# Tuning an antibody Fv against a Catellatospora DUF1918 protein

Target, a DUF1918 domain-containing protein from Catellatospora (possibly just one domain): MTAPRNEPLWFVADGSRVVLGSEVRLDDGPGVYGVVVGVDPGHGMPVVEVRTGPQAGQVRRLWPGRIPGLRAAA

Starting Fv: VH: QVQLQESGPGLVKPSETLSLTCAVSGYSISRIHSLGWIRQPPGKGLEWIGSISEDGRTSYNPSLKSRVTISVDTSKNQFSLKLSSVTAADTAVYYCAGEIGDIPEFDNWGQGTLVTVSS VL: QSVLTQPPSVSAAPGQKVTISCSGSSSVDDSTFFSWYQQLPGTAPKLLIYDNNIRPSGIPDRFSGSKSGTSATLGITGLQTGDEADYYCGTHLSPDLYVFGGGTKLEIK

Computed backbone of the complex, before any changes:
């Protein structure tokens, strides 16, 4: 049994705080967003599932500085 | 266009320190997420030596850790490898590589430079 | 004992397809992300696949990747003689440790 991991604190490009479950804007195009679904064990960065647009369903790692902000700010 | 280029002596005597520099052009090294050194003995596979992250934190392959130092010189846009106490087993092609763009993997590689350890 | 195990070689005819496996040991986190690198003869490695199944710009769609648990697979369809190369899987085991597989030589008959 492993101890729970510390979740890193992520600040994205506009300074917003992002945590597991946050809905985030993506720079794939207008209105494209994703959801933080995990933490990459290799880099500690957010793992984001794309929810809209042609890449919906794709799971990707994103540097926090490449996430524009929370979806609600759109 | 980003380019990485290894330089350093191609021949090193046993017990001495292997010292290599990777010059980065077309991109500021201070904006690179991670920079690594990887080696490949002739006819063998790739072996990760170590990396340095943008915040200056180093990580090293445990099998080499006691002999490895990686450092960055931002004023020269370069980073370096020192591997102490070399033996013939350290003969390899040495690559520098970076996690430079949005991809958190080694997406840019130098050409590689052969270092031979020979008496 | 290798952390990432690949077959030493695979072979196929031009136009066919091939898969290359990468099997993680018990030290591999099953939520990790695998990458694949192509090394053509006499050249530096080139990133072919990252995040298990995503192609960098410029990589043709006949290259594909997948992951099942702690194992990854590279698929190559429409094989060309120029695909003859060594292929390496790689992953971050932790923030402090990167590992490569032992490599697979692809031979085109």

The site spanned target strand residues including Val47 and Gln58 through Arg61, loop residues Pro41, Gly42, His43 and Trp63, and helical Arg66. Heavy CDR-H3 lay across His43, Met45, Arg61, Trp63 and Arg66, while the light chain reached the Pro41 loop and the strands.

All structures and binding effects here were computed, not measured. Numbering runs sequentially along each chain, rather than by an antibody scheme. Binder residues are labelled heavy or light, and each variant was built on and compared with the baseline, the best design up to that point.

## 1. Heavy D102Q

All told, the heavy D102Q variant was predicted to bind far more weakly. Heavy Asp102, in CDR-H3, had formed a salt bridge with target Arg66. Gln still rested against that arginine but had no charge to pair with it, which probably explains much of the drop. Light Asp29 also lost contact with target Pro41.

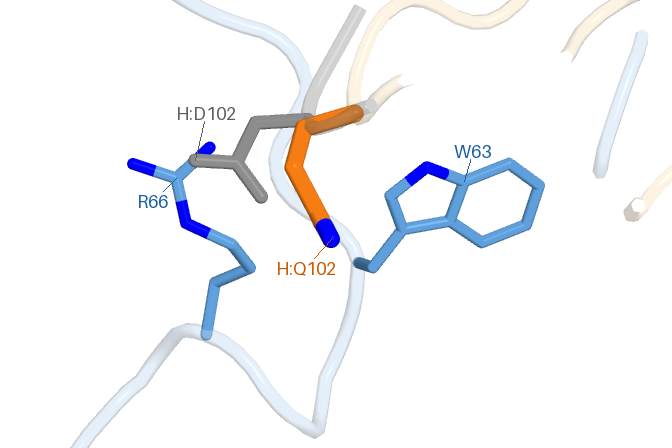
Heavy D102Q near target Trp63 and Arg66, with the old side chain gray, the new one orange and target residues blue. The close-ups each come from a single predicted structure, whose polar contacts are dashed; the discussion ignores those that don't recur across predictions.

## 2. Light D29E

Following light D29E, predicted binding was essentially unaltered. This CDR-L1 position leaned on target Pro41 with either acid, so the extra methylene seemed easy to accommodate. Elsewhere, light Ile54 gained contact with target Arg60, and heavy Pro104 stopped packing against target His43. The baseline kept Asp.

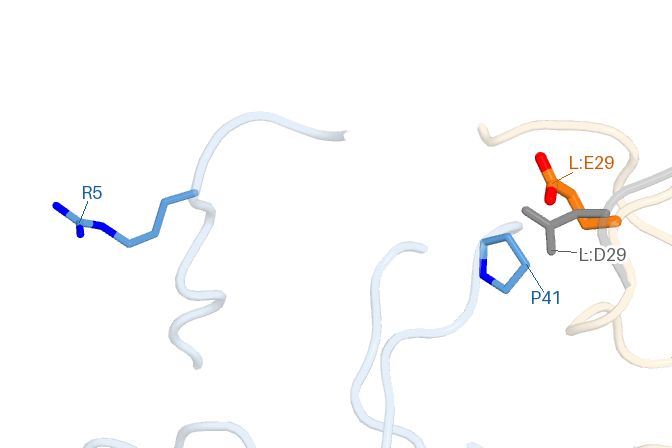
Light D29E with target Arg5 and Pro41.

## 3. Heavy H33L, light D29F and light S31M

With heavy H33L, light D29F and light S31M together, predicted binding went down. In CDR-H1, Leu kept the histidine's packing against target Trp63 but lost its hydrogen bond. In CDR-L1, Phe29 found no lasting contact, while Met31 reached target Val37 and Val47, a hydrophobic surface the serine had missed.

Neighbouring contacts shifted too, including the loss of light Asp51's hydrogen bond to the target Arg61 backbone. No single swap could be blamed from this variant alone.

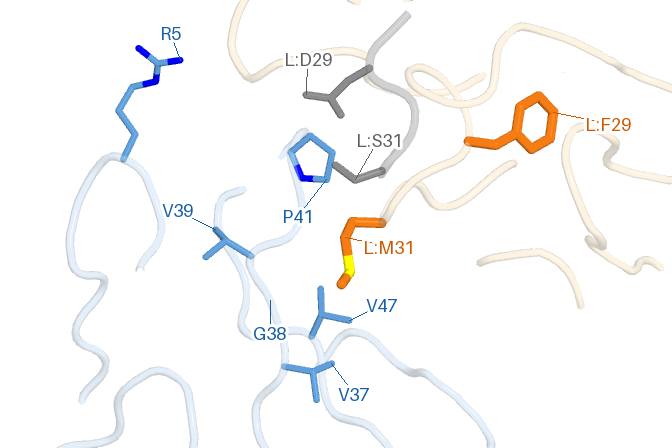
Light S31M and D29F with target Arg5, Val37, Gly38, Val39, Pro41 and Val47.

## 4. Heavy H33L

Tested alone, heavy H33L hurt predicted binding badly. Leu touched both target His43 and Trp63, but it could not replace the histidine's hydrogen bond to Trp63. Greasy contact was apparently a poor substitute for a polar ring. The milder loss in variant 3 suggests that its light-chain swaps offset some of the damage.

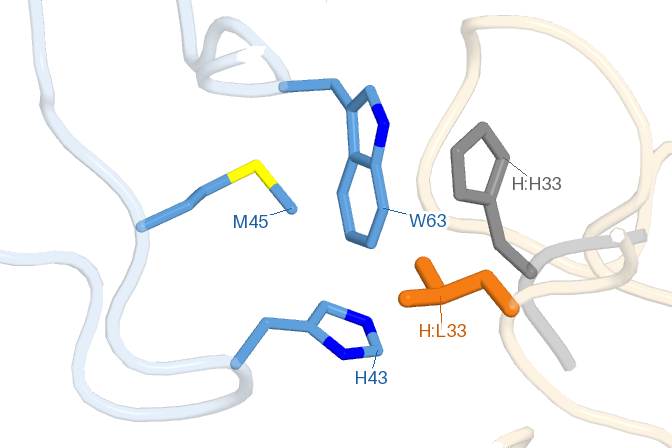
Heavy H33L with target His43, Met45 and Trp63.

## 5. Light D29I

The light D29I variant was expected to bind less tightly than the baseline. Asp had rested against target Pro41, whereas Ile held no consistent target contact. A branched hydrophobe may suit this loop position poorly. Light Ile54 picked up target Arg60, evidently without making up the difference.

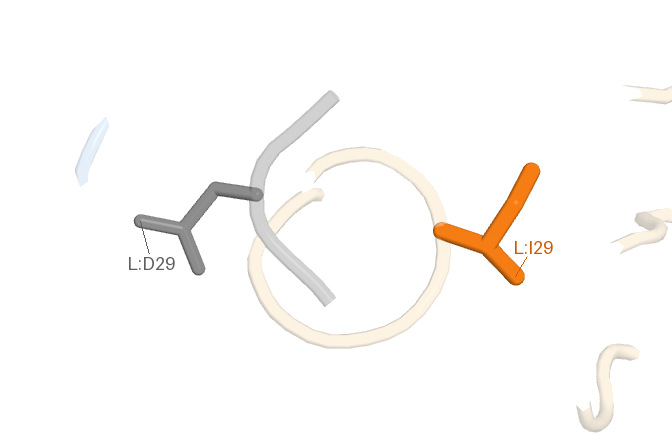
Light D29I, with the old binder laid onto the new pose and no target residue close enough to draw.

## 6. Heavy H33W

The prediction for heavy H33W placed it below the baseline. Trp preserved the packing against target Trp63 but, like Leu, lost the hydrogen bond. The penalty was smaller than with Leu, perhaps because an aromatic ring better mimics histidine. Light Ile54 again touched target Arg60.

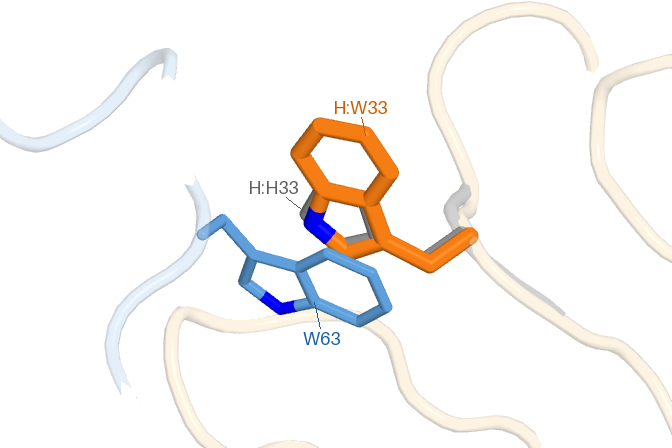
Heavy H33W with target Trp63.

## 7. Heavy H33Y, light F33I and light D51N

All told, combining heavy H33Y, light F33I and light D51N gave much weaker predicted binding. The complex could not be modelled reliably, so only the old contacts offer clues. Heavy His33 had engaged target Trp63, and light Phe33, in CDR-L1, had covered target Val47, Val59 and Arg61. Light Asp51, in CDR-L2, had held Arg61 through both a salt bridge and a backbone hydrogen bond.

Changing two rings and neutralizing an acid may have disturbed too much at once, but the individual costs were not separated.

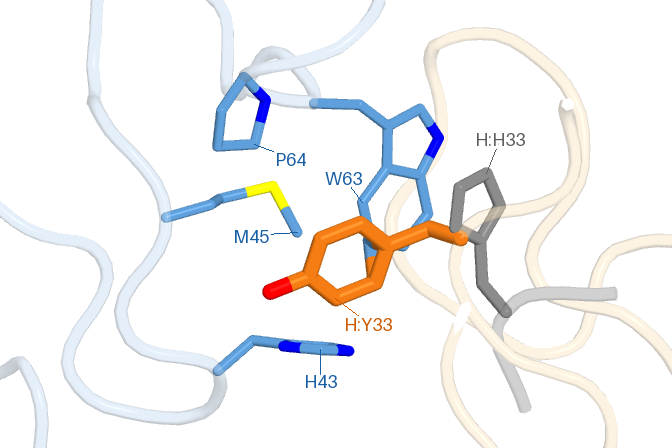
Heavy H33Y with target His43, Met45, Trp63 and Pro64.

## 8. Light S94K

After light S94K, modelled binding was about the same. Ser94, in CDR-L3, only grazed target Pro41 and Gly42, and Lys did likewise. Its flexible, charged side chain could presumably remain in solvent. Light Ile54 gained the target Arg60 contact, again with no evident benefit, and the baseline kept Ser.

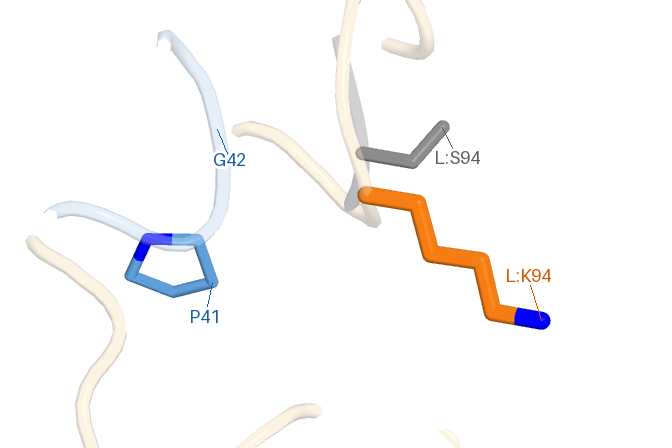
Light S94K with target Pro41 and Gly42.

## 9. Light H92Q

With light H92Q, predicted binding went up. This CDR-L3 histidine had sat against target Gly42 and His43 and hydrogen-bonded to the latter. Gln kept the packing without the hydrogen bond. Heavy Pro104 also stopped packing against target His43, and light Asp29 let go of target Pro41.

Those losses do not explain a gain, though a flexible amide might fit this loop more comfortably than a rigid ring. Light H92Q was carried forward into the new baseline.

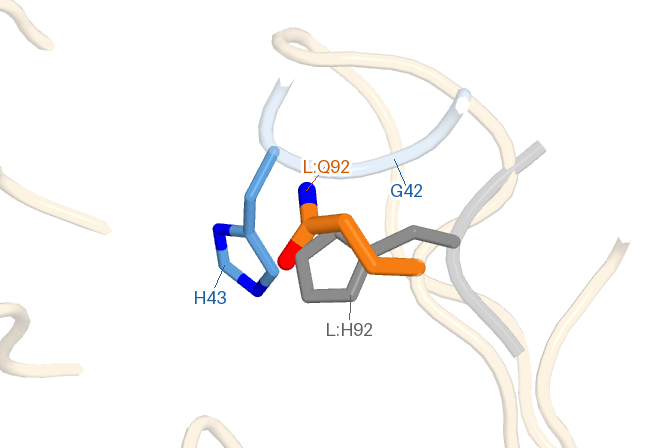
Light H92Q with target Gly42 and His43.

## 10. Heavy D102M

Heavy D102M hurt predicted binding. Met lay against target Arg66, as Gln had, and the salt bridge was again gone. With both a polar and a hydrophobic neutral replacement falling short, negative charge looked like the useful feature at this position.

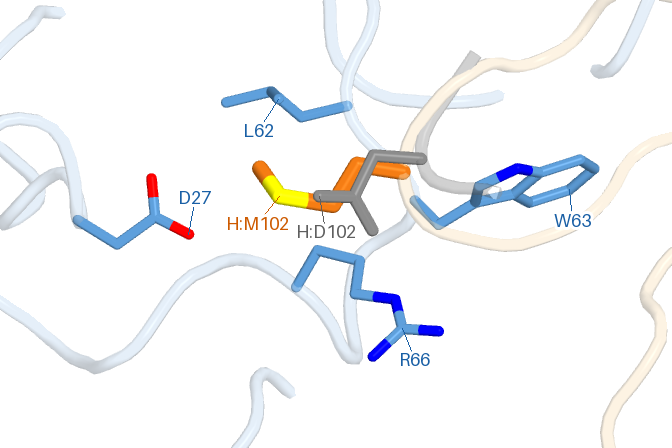
Heavy D102M with target Asp27, Leu62, Trp63 and Arg66.

## 11. Heavy D102G, heavy E105Y and light F33L

The variant carrying heavy D102G, heavy E105Y and light F33L was predicted to bind far less tightly than the baseline. No trustworthy binding arrangement emerged. The swaps removed both CDR-H3 acids that had paired with target arginines, Asp102 with Arg66 and Glu105 with Arg61, along with the light-chain ring over target Val47, Val59 and Arg61. Losing two salt bridges is a plausible cause, although the ring's share is unknown.

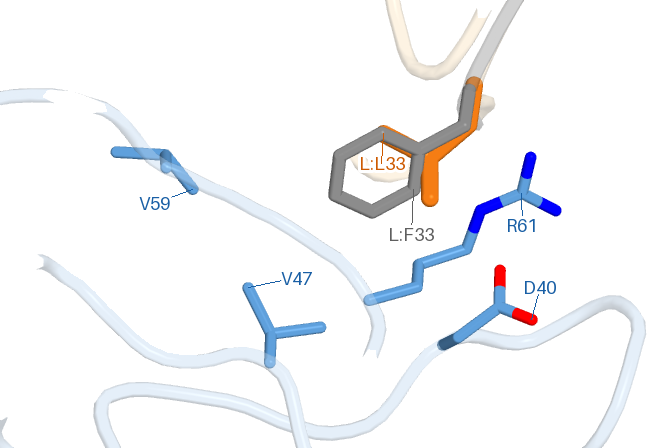
Light F33L, with the variant laid onto the earlier design's pose, beside target Asp40, Val47, Val59 and Arg61.

## 12. Light D51R

Modelling put light D51R far below the baseline. Here a single swap was enough to leave the complex without a dependable pose. Light Asp51 had engaged both the side chain and backbone of target Arg61. Arg would bring a bulky positive group to that positive partner, so repulsion and crowding are likely explanations.

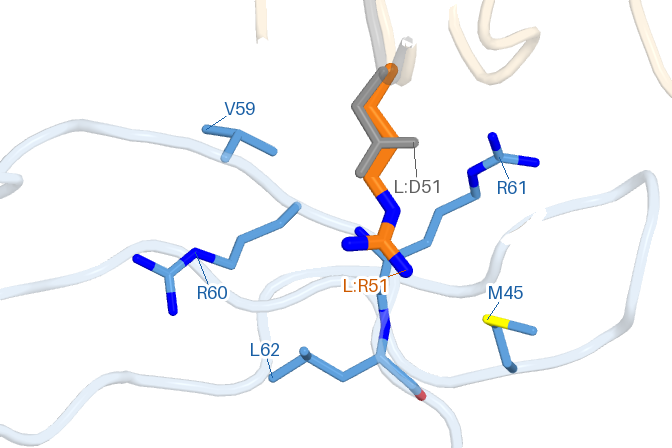
Light D51R, with the variant laid onto the earlier design's pose, beside target Met45, Val59, Arg60, Arg61 and Leu62.

## 13. Light S94F

Overall, the light S94F variant bound more weakly in the prediction. Phe hardly reached target Pro41 and Gly42, just like Ser. Elsewhere, heavy Glu99 gained packing against target His43, but heavy Pro104 lost its backbone hydrogen bond to that residue and light Phe33 lost target Val59. Since Lys had been tolerated, the trouble may have been a rigid hydrophobic ring with nowhere to bury itself.

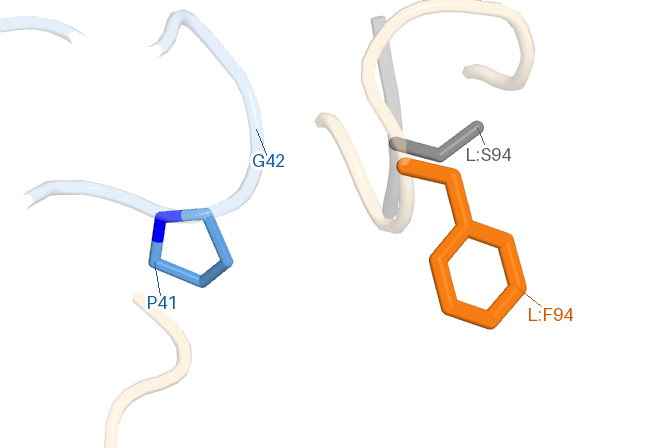
Light S94F with target Pro41 and Gly42.

## 14. Heavy E99T, heavy E105D and light S94N

Following heavy E99T, heavy E105D and light S94N, predicted binding was enhanced. Heavy Glu99, in CDR-H3, had hydrogen-bonded to target His43 at the start but by now only brushed His43 and Trp63, and Thr just skimmed Trp63. Heavy Asp105 kept the salt bridge to target Arg61 with a shorter side chain. Light Asn94 stayed marginal to target Pro41 and Gly42.

Light Asp29 regained target Pro41, while heavy Pro104 lost its backbone hydrogen bond to target His43. These contacts give no clear reason for the gain, and no swap was tested alone. All three entered the baseline alongside light H92Q.

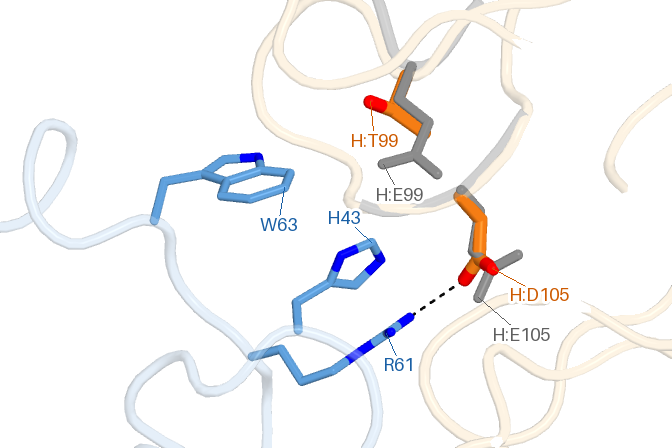
Heavy E105D and E99T with target His43, Arg61 and Trp63.

## 15. Light T32V

With light T32V, predicted binding stayed roughly where it was. Replacing a hydroxyl with a methyl turned a glancing CDR-L1 contact with target Pro41 into proper packing. That is sensible chemistry beside a proline, but it brought no clear benefit, and Thr stayed.

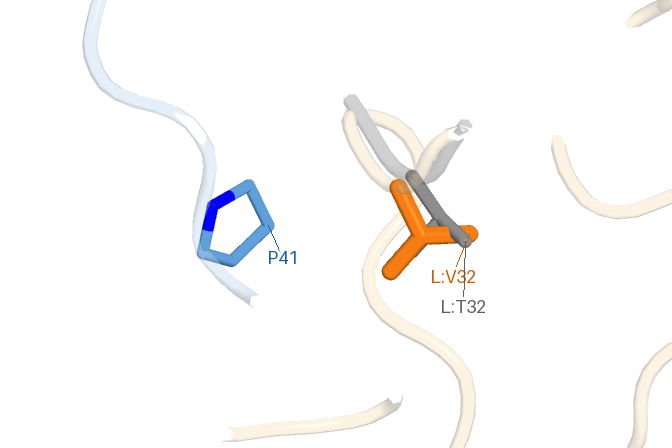
Light T32V with target Pro41.

## 16. Light T32N, F33Y and Q92M

Evaluated together, light T32N, F33Y and Q92M hurt predicted binding severely. Asn32 only skirted target Pro41 and Gly42. Tyr33 kept target Val47 and Arg61 but lost Val59, while Met92 touched target Gly42 and His43 as Gln had. Heavy Pro104 recovered its hydrogen bond to target His43, and light Ser31 replaced light Asp29 against target Pro41.

A hydroxyl beside the valines or lost polarity at light 92 could have been costly, but these modest contact changes do not settle the cause.

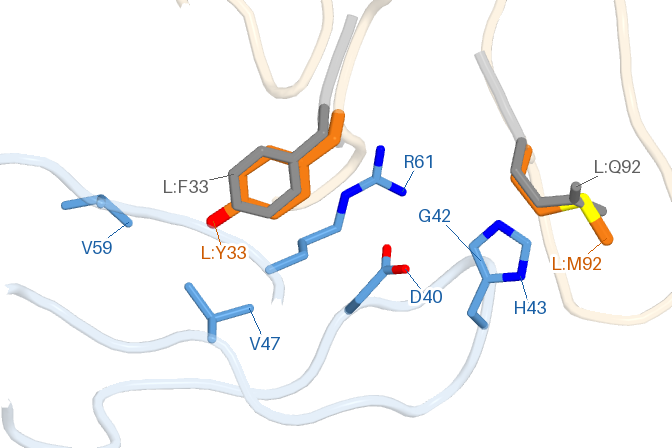
Light F33Y and Q92M with target Asp40, Gly42, His43, Val47, Val59 and Arg61.

## 17. Light D29N

The light D29N variant was expected to bind about as tightly as the baseline. Asn maintained contact with target Pro41, and light Ser31 joined it there. With Asp, Glu and Asn all acceptable and Ile worse, polarity seemed to matter more than charge. The baseline kept Asp.

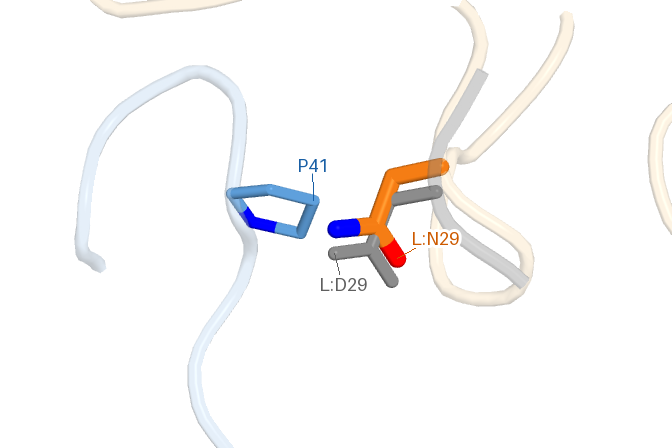
Light D29N with target Pro41.

## The final design and what the target wants

The best design was variant 14, carrying heavy E99T and E105D plus light H92Q and S94N. It was predicted to bind better than the starting Fv, with a confidently modelled interface.

Final Fv: VH: QVQLQESGPGLVKPSETLSLTCAVSGYSISRIHSLGWIRQPPGKGLEWIGSISEDGRTSYNPSLKSRVTISVDTSKNQFSLKLSSVTAADTAVYYCAGTIGDIPDFDNWGQGTLVTVSS VL: QSVLTQPPSVSAAPGQKVTISCSGSSSVDDSTFFSWYQQLPGTAPKLLIYDNNIRPSGIPDRFSGSKSGTSATLGITGLQTGDEADYYCGTQLNPDLYVFGGGTKLEIK

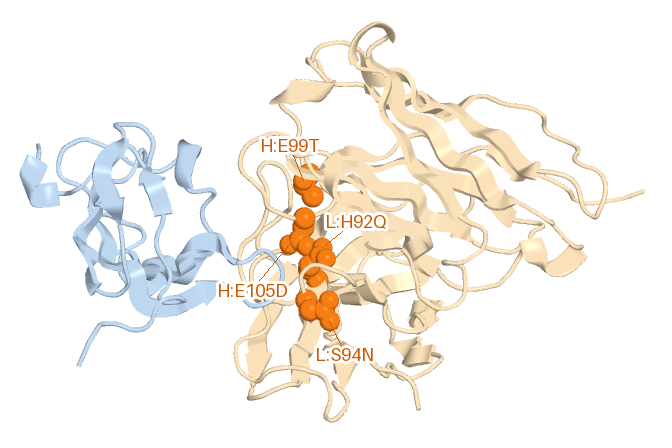
The whole final complex, with the target pale blue, the binder pale orange and side chains that differ from the start as orange spheres.

The predictions favor acids facing the target's arginines: heavy Asp102 at Arg66, and light Asp51 and heavy Asp105 at Arg61. Around those pairs, light Phe33 covered target Val47, Val59 and Arg61, and heavy Pro104 sat against target Met45, Arg61 and Trp63. The case for keeping these two is less direct, since Phe33 was changed only in combinations and Pro104 never was.

Histidine was preferred at heavy 33 beside target Trp63, although the final model showed packing there without the original hydrogen bond. Along target Pro41 to His43, the predictions favor Gln at light 92 and polar side chains at light 29 and 94. They argue against neutralizing heavy 102, putting a positive charge at light 51, replacing heavy His33 with Leu or Trp, and adding large hydrophobes at light 29 or 94.